The target is a phage tail assembly chaperone.

Target sequence: MTKFVMTDKHLYWWPVTVRVPDPDNAGTFVEQSFEMQFEAQPREVLLACQERHAAATTDRERIEADKEQMRMCCRSWRGIVDERGADVPFSAERLDGLVGLPWGRAGIMTALAEANFGQEAKRGN

Starting binder sequence: MSESLKKAGELIKAFEKALENKDIETIEEIKKAVKELAKEIKEYKIEETLDGFTALEIAYNLLYPVHNALDLKKQ

Structure prediction before any mutation:
């Protein structure tokens, strides 16, 4: 029987799917994927993030709230490559950049919601 | 079922229909309605009931796909 382990941090990998506008076919999207390493957050922290997101009165405020939530919850990624196919290392600046893109923000926020509500990863099925 | 939970359910259905129809103006109105529902639940401490807390969770979580849909159309 495995004992419950009390720990300061719980890190886990979760799939992220992003629907990127296709540069070669107008009006279409290409699904691209990578994995994000999330850190599990207490429910009170999640509620505070949700409240800040809901309280924002401008798009700028909301996007900044989303960036803060992602900086709090995201610790690393794998499977993101540049146009030459080389790995792009995780950084807070690069994370902010992805969250600043509508399709990046939508993909990452959807993945976080799935992870927080216990849904299985949809990718790879 | 409480009034708040019924409103939350109605907003989900309205959003799904508006998204399917690509009705951006309706999605904007749904955004406002979801924010007002969450504000009302908090102001009157309705979240101290099970149904009220459930409705608040639904409202908060609905704002993400609502905002995502609006963001993608603005780009």
């Amino acid at each position: 029987m495995t004992k419950f382990v009390m720990t300061d941090k719980h890190l886990y990998w979760w799939p992220v799917t992003v629907r990127v506008p296709d540069p070669d076919n107008a009006g279409t999207f290409v699904e691209q994927s990578f994995e994000m390493q999330f850190e599990a957050q207490p429910r009170e922290v999640l509620l505070a993030c949700q409240e800040r997101h809901a309280a924002a009165t401008t798009d700028r405020e909301r996007i900044e709230a989303d960036k803060e939530q992602m900086r709090m919850c995201c610790r690393s990624w794998r499977g993101i490559v540049d146009e030459r196919g080389a790995d792009v290392p995780f950084s807070a600046e690069r994370l902010d950049g992805l969250v600043g893109l509508p399709w990046g923000r939508a993909g990452i926020m959807t993945a976080l919601a799935e992870a927080n509500f216990g849904q299985e990863a949809k990718r790879g099925n | 079922m409480s009034e708040s939970l019924k409103k939350a359910g109605e907003l989900i259905k309205a959003f799904e229909k508006a998204l399917e129809n690509k009705d951006i103006e309706t999605i904007e109105e749904i955004k406002k309605a979801v924010k007002e529902l969450a504000k009302e639940i908090k102001e009157y401490k309705i979240e101290e009931t099970l149904d009220g807390f459930t409705a608040l969770e639904i409202a908060y979580n609905l704002l993400y796909p609502v905002h995502n849909a609006l963001d993608l159309k603005k780009q």

All structures and all effects of sequence changes described here come from computer predictions, not from measurements.

What happens when the starting binder, our first baseline, receives K22Q and Y64Q? Binder Lys22 lies in a loop and has no lasting contact with the target. Tyr64, in the binder's third helix, rests against target Gln50, His53 and Met109 and hydrogen-bonds to target Gln69.

Result: The modelled interface deteriorates sharply, and the mutant cannot be placed reliably on the target. Losing the well-connected tyrosine is the likelier cause, though this pair cannot establish that.

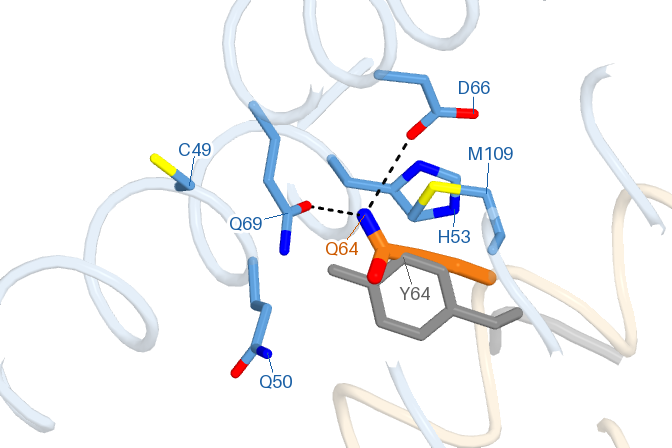
Binder Y64Q near target Gln50, His53, Gln69 and Met109, with the old side chain gray, the new one orange and target residues blue. The close-ups each come from a single predicted structure, whose polar contacts are dashed; some don't hold up in repeat predictions, and the text doesn't count them.

What does A69E do? Binder Ala69 is in helix 3 and makes no consistent contact with the target.

Result: The mutant is a much poorer predicted binder, with no dependable bound structure, so alanine stays. The contacts do not explain why a larger, negative side chain costs so much in this baseline.

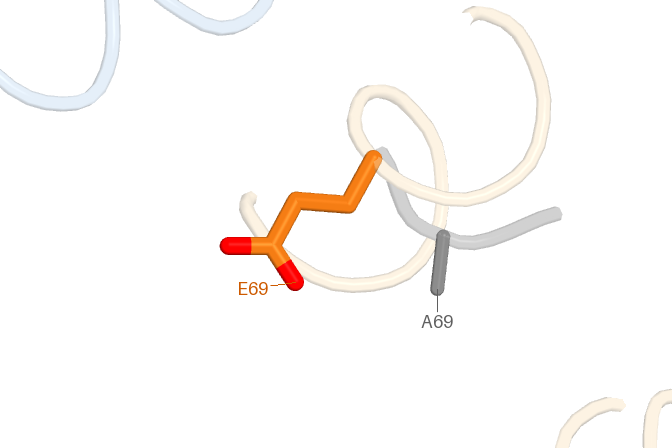
Binder A69E laid onto the baseline's pose, with no target residue close enough to be drawn.

How do L19K and H67D fare together? Binder Leu19, in helix 1, has no regular target partner. His67, in helix 3, hydrogen-bonds to target His53 and lies against both that residue and target Arg62.

Result: The pair is computed to be unfavorable and is dropped. The binding arrangement is uncertain. Removing the histidine ring or putting a charge in helix 1 could each be responsible.

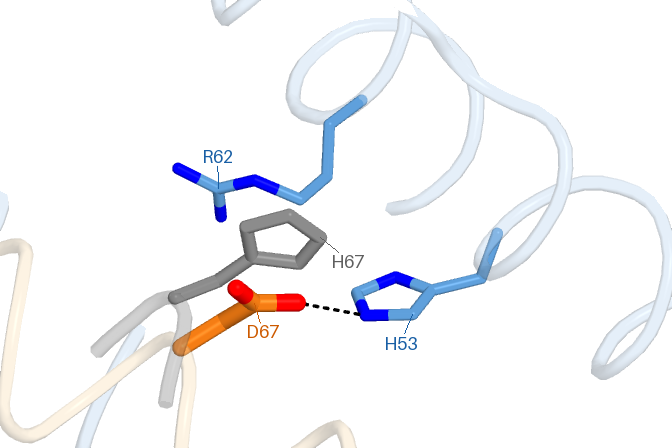
Binder H67D with target His53 and Arg62.

What follows from N68Q with D71S? In binder helix 3, Asn68 touches target Ala106, while Asp71 forms salt bridges with target Arg62 and Arg105 and sits near the like charge of target Asp59.

Result: Predicted affinity is far lower, and no reliable complex emerges. Serine cannot balance the arginines' charge, a plausible cause, but the longer glutamine may also fit poorly.

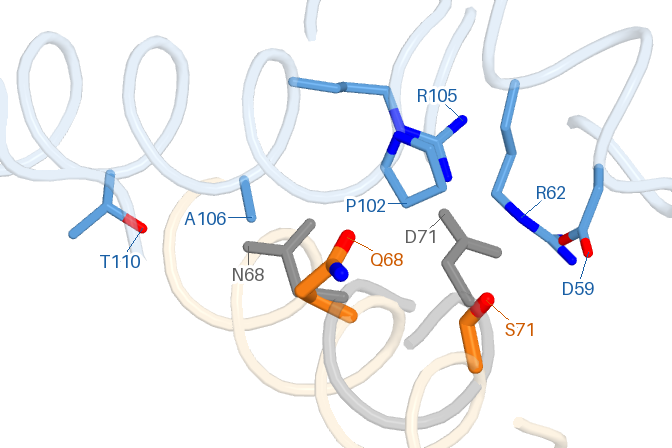
Binder N68Q and D71S among target Asp59, Arg62, Arg105 and Ala106.

What if N61T accompanies Y64Q? Binder Asn61, in helix 3, hydrogen-bonds to target Gln50, which the binder's Tyr64 also touches from the next helical turn.

Result: The calculation strongly disfavors this mutant and leaves its placement unresolved. Changing two neighbors of target Gln50 may loosen the middle of the interface, though their effects are not separated here.

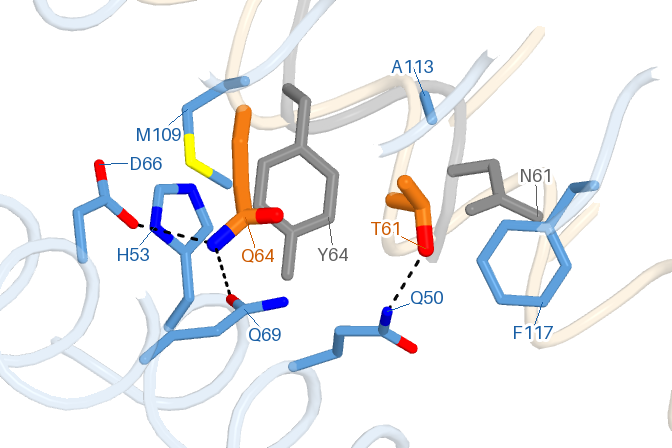
Binder N61T and Y64Q near target Gln50, His53, Met109 and Phe117.

What does Y64Q do alone? It replaces the binder ring that lies against target Gln50, His53 and Met109 with a slimmer, flexible amide.

Result: This is a far poorer predicted binder, again without a trustworthy bound structure. The substitution is enough to account for both earlier losses that included it. In this baseline, the ring's packing appears to be needed to seat the helix.

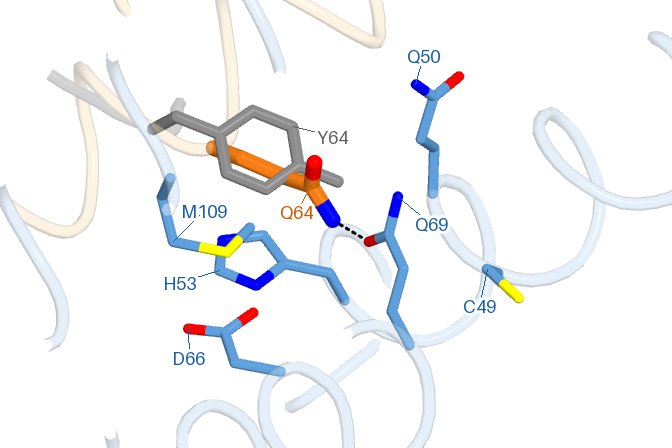
Binder Y64Q with target Gln50, His53, Asp66, Gln69 and Met109.

And N61T alone? The binder's asparagine, which hydrogen-bonds to target Gln50, gives way to a branched side chain bearing a hydroxyl and a methyl group.

Result: Predicted affinity is lower, and the starting design remains the baseline. Threonine's shorter reach may not suit the helix as it currently sits, but the complex is too uncertain to check.

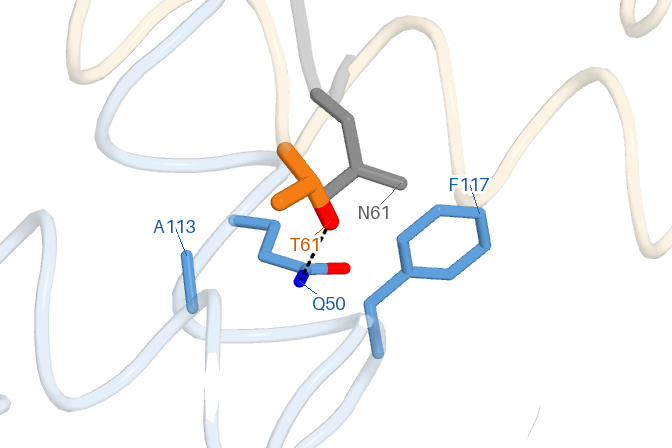
Binder N61T with target Gln50, Ala113 and Phe117.

How does Y64Q combine with H67N? Binder Tyr64 and His67 both lean on target His53, and each ring is exchanged for an amide.

Result: The combination is computed to be highly unfavorable and has no well-defined binding mode. Since Y64Q alone already causes a large loss, this says little about asparagine at binder position 67, except that it offers no rescue.

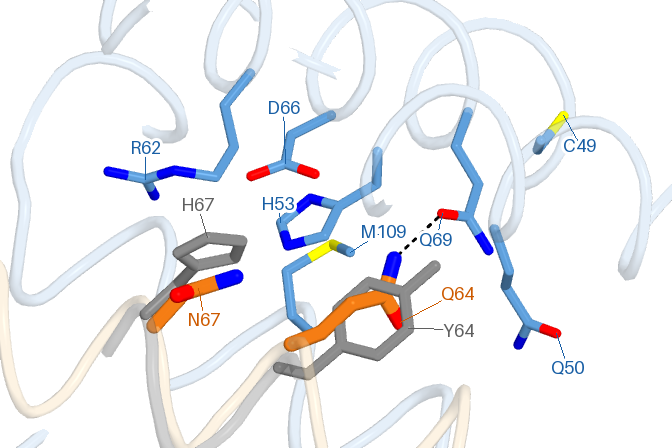
Binder Y64Q and H67N near target Gln50, His53, Arg62 and Met109.

What is the effect of F53E? Binder Phe53, early in helix 3, rests against target Arg43.

Result: The modelled interface improves, and F53E joins the baseline. The new Glu53 forms a salt bridge with that same arginine. A negative carboxylate probably complements this positive side chain better than an uncharged ring does.

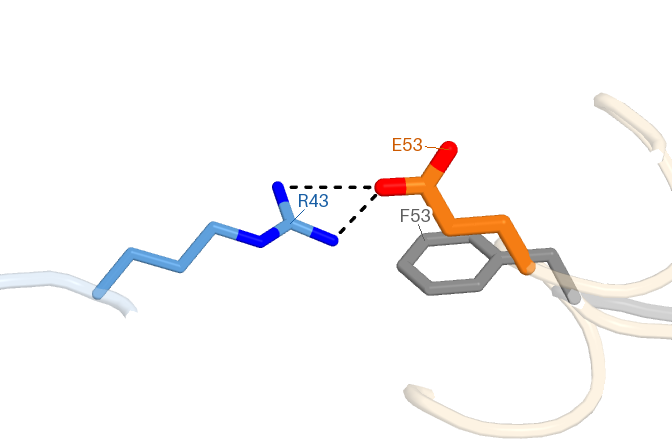
Binder F53E beside target Arg43.

What do L63F and L72K do to this baseline? Both binder leucines are in helix 3, where Leu63 touches target Ala54 and Leu72 sits against target Pro102 and Trp103.

Result: Predicted affinity falls steeply, no convincing complex forms, and neither substitution is kept. Phenylalanine may be too bulky for its site, or charged lysine may be a poor match for the nonpolar proline and tryptophan rings.

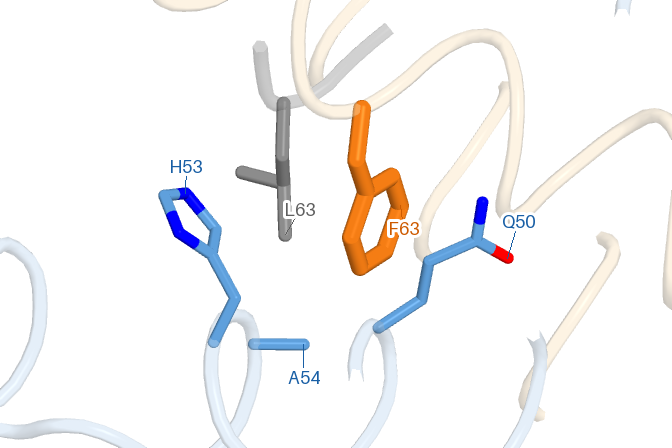
Binder L63F with target Gln50, His53 and Ala54.

What about N61Y with H67E? Binder Asn61 hydrogen-bonds to target Gln50, and binder His67 contacts target His53 and Arg62.

Result: The modelled interface deteriorates greatly, leaving the new contacts unknown and the baseline unchanged. A large tyrosine could crowd the center of the interface, although the glutamate cannot be ruled out as the cause.

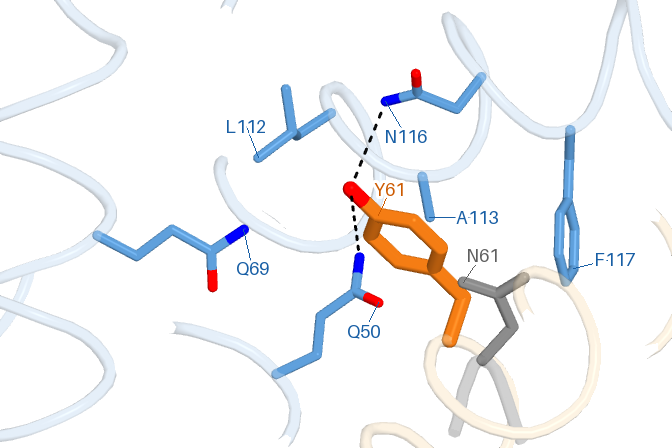
Binder N61Y among target Gln50, Ala113, Asn116 and Phe117.

What happens when Y64Q is paired with P65L? Binder Tyr64 still contacts target Gln50, His53, Gln69 and Met109. Its neighbor in helix 3, Pro65, has no persistent target contact.

Result: The calculation favors the pair, and both enter the baseline. Binder Gln64 hydrogen-bonds to target Gln50 and Gln69 while still touching His53 and Met109, and binder Leu65 meets target Ala113. Binder Leu63 now reaches target His53, and binder Asp71 is no longer near target Asp59, though a hydrogen bond from binder Lys35 to the backbone of target Ala56 disappears.

Proline lacks the backbone NH that a regular helix uses, so replacing it may let the helix settle where glutamine can use its amide. That is an inference: P65L is not tested alone, and F53E is also new since the earlier Y64Q mutants.

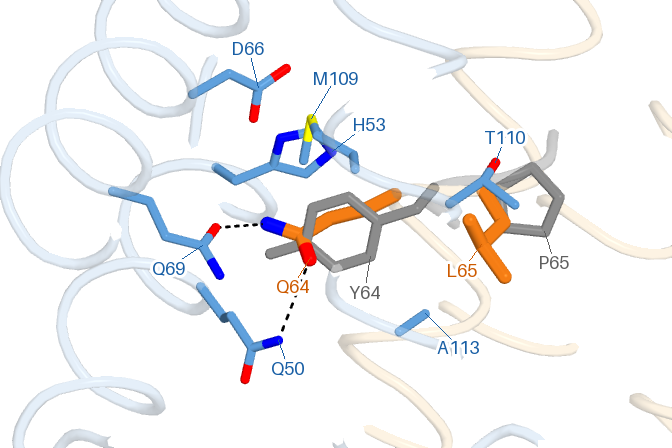
Binder Y64Q and P65L with target Gln50, His53, Gln69, Met109 and Ala113.

How does the baseline respond to H67D with A69E? Binder His67 hydrogen-bonds to target His53 and touches target Arg62, while binder Ala69 still lacks a stable partner.

Result: The mutant is a better predicted binder, and both substitutions carry forward. Binder Asp67 keeps the histidine's contacts, and binder Glu69 forms a salt bridge with target Arg19. The binder's Gln64 and Asn68 gain hydrogen bonds to target Asp66, and its Leu65 reaches target Met109. In exchange, binder Asn61, Leu72 and Lys74 lose their respective contacts with target Gln50, Pro102 and Asp59.

Both new acids lie by arginines, so either could help. A69E alone was strongly disfavored in the starting design, which suggests that its value depends on the surrounding substitutions.

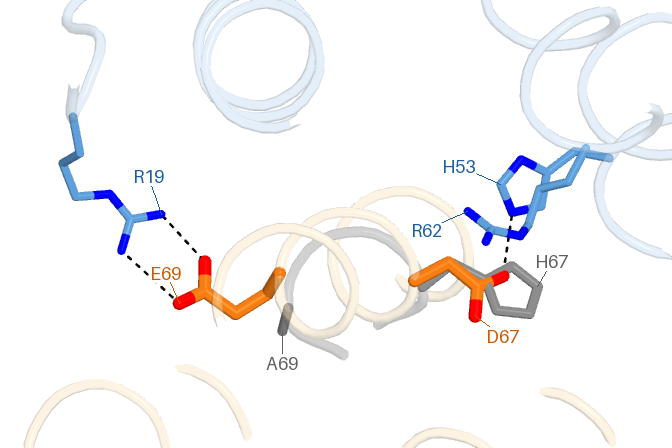
Binder H67D and A69E with target Arg19, His53 and Arg62.

What does D71T change? Binder Asp71 makes salt bridges to target Arg62 and Arg105; threonine is similar in size but neutral.

Result: The substitution is computed to be unfavorable, so aspartate stays. Thr71 offers only a hydrogen bond to target Arg62. Binder Asn68 loses its hydrogen bonds to target Asp66 and Arg105, and binder Leu65 leaves target Met109. New hydrogen bonds from binder Asn61 to target Gln50 and Asn116 apparently do not compensate. As with the mutant containing D71S, the missing charge is a likely cause.

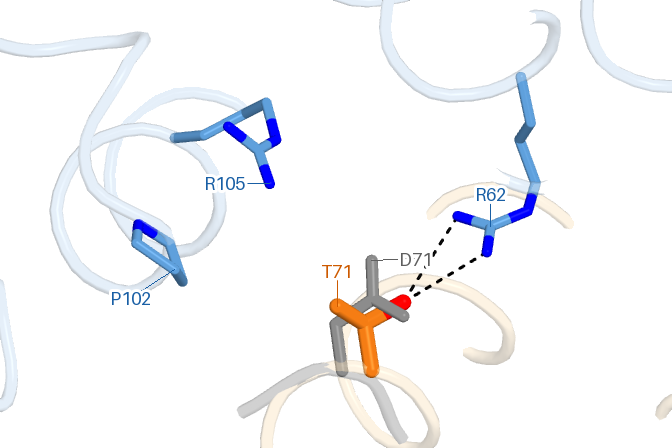
Binder D71T near target Arg62, Pro102 and Arg105.

What comes of Q64N, which shortens the side chain by one carbon? Binder Gln64 hydrogen-bonds to target Gln50, Asp66 and Gln69 and lies against His53 and Met109.

Result: Predicted affinity is much lower, and glutamine is retained. Asn64 keeps only the contact with target Met109. Binder Leu65, Asn68 and Leu72 also lose contacts, with target Met109, Asp66 and Arg19 respectively. The shorter amide presumably cannot reach its polar partners.

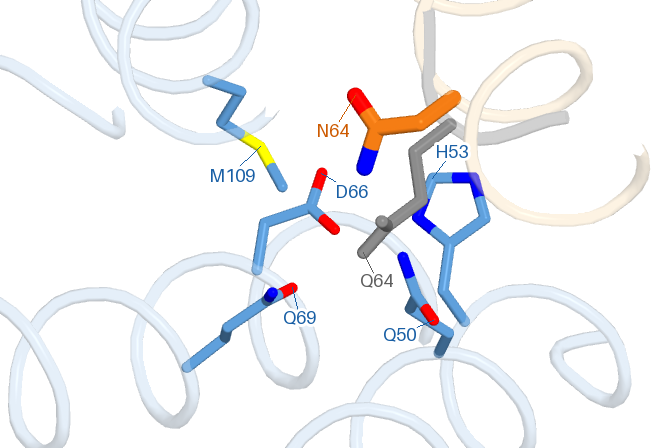
Binder Q64N with target Gln50, His53, Asp66, Gln69 and Met109.

How does N61T fare in the present baseline? Binder Asn61 now rests against target Phe117, without its original hydrogen bond to target Gln50.

Result: The modelled interface improves, and the substitution is kept. Binder Thr61 hydrogen-bonds to target Gln50 and nestles against Ala113 and Phe117. Its hydroxyl and methyl groups seem suited to this partly polar, partly nonpolar site. The same substitution was disfavored in the starting design, so the intervening changes probably altered how this position meets the target.

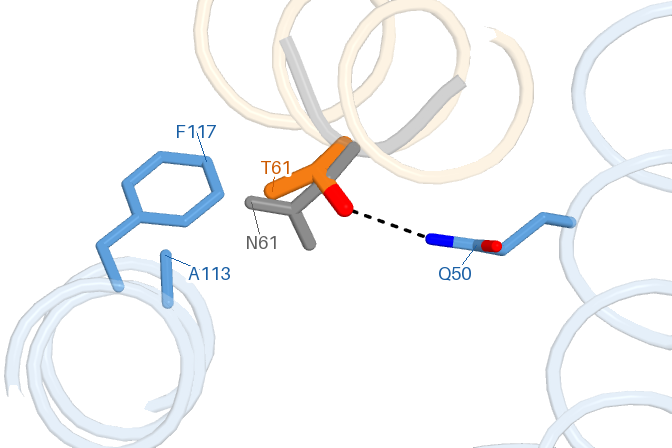
Binder N61T with target Gln50, Ala113 and Phe117.

The best design overall carries F53E, N61T, Y64Q, P65L, H67D and A69E. It is a far better predicted binder than the starting design, and its interface is modelled with confidence.

Final binder sequence: MSESLKKAGELIKAFEKALENKDIETIEEIKKAVKELAKEIKEYKIEETLDGETALEIAYTLLQLVDNELDLKKQ

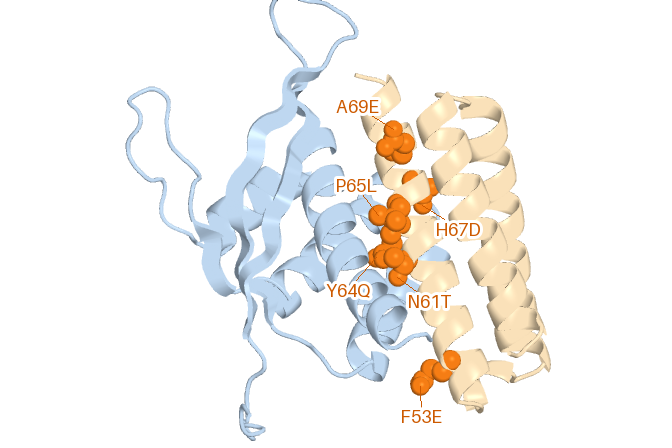
The whole final complex, with the target pale blue, the binder pale orange and side chains that differ from the start as orange spheres.

For this target, the predictions favor a binder that makes most of its contacts through one helix, with a mixed polar and nonpolar center. They favor glutamine at binder position 64, long enough to reach target Gln50, Asp66 and Gln69, together with leucine at 65 against target Met109, Thr110 and Ala113. In the final setting, a small threonine at binder position 61 links target Gln50 and Phe117. Binder Tyr60, never varied, and Leu63 cover the target helix around Ala54. Binder Asn68 hydrogen-bonds to target Asp66 and Arg105, and binder Leu72 lies against target Arg19, Phe29 and Trp103.

Around this center, the predictions favor acidic binder residues facing the target's arginines: Glu53 for Arg43, Asp67 beside Arg62, Glu69 for Arg19, and Asp71 for Arg62 and Arg105.

They disfavor removing the charge at binder position 71, shortening Gln64, or putting glutamine in place of Tyr64 in the original proline-containing helix. Aromatic residues at binder positions 61 or 63 and lysine at 72 are also suspect, although each appears only in a double mutant. Context matters throughout: N61T, Y64Q and A69E are each disfavored alone in the starting design, and the predictions favor them only in the company of other substitutions.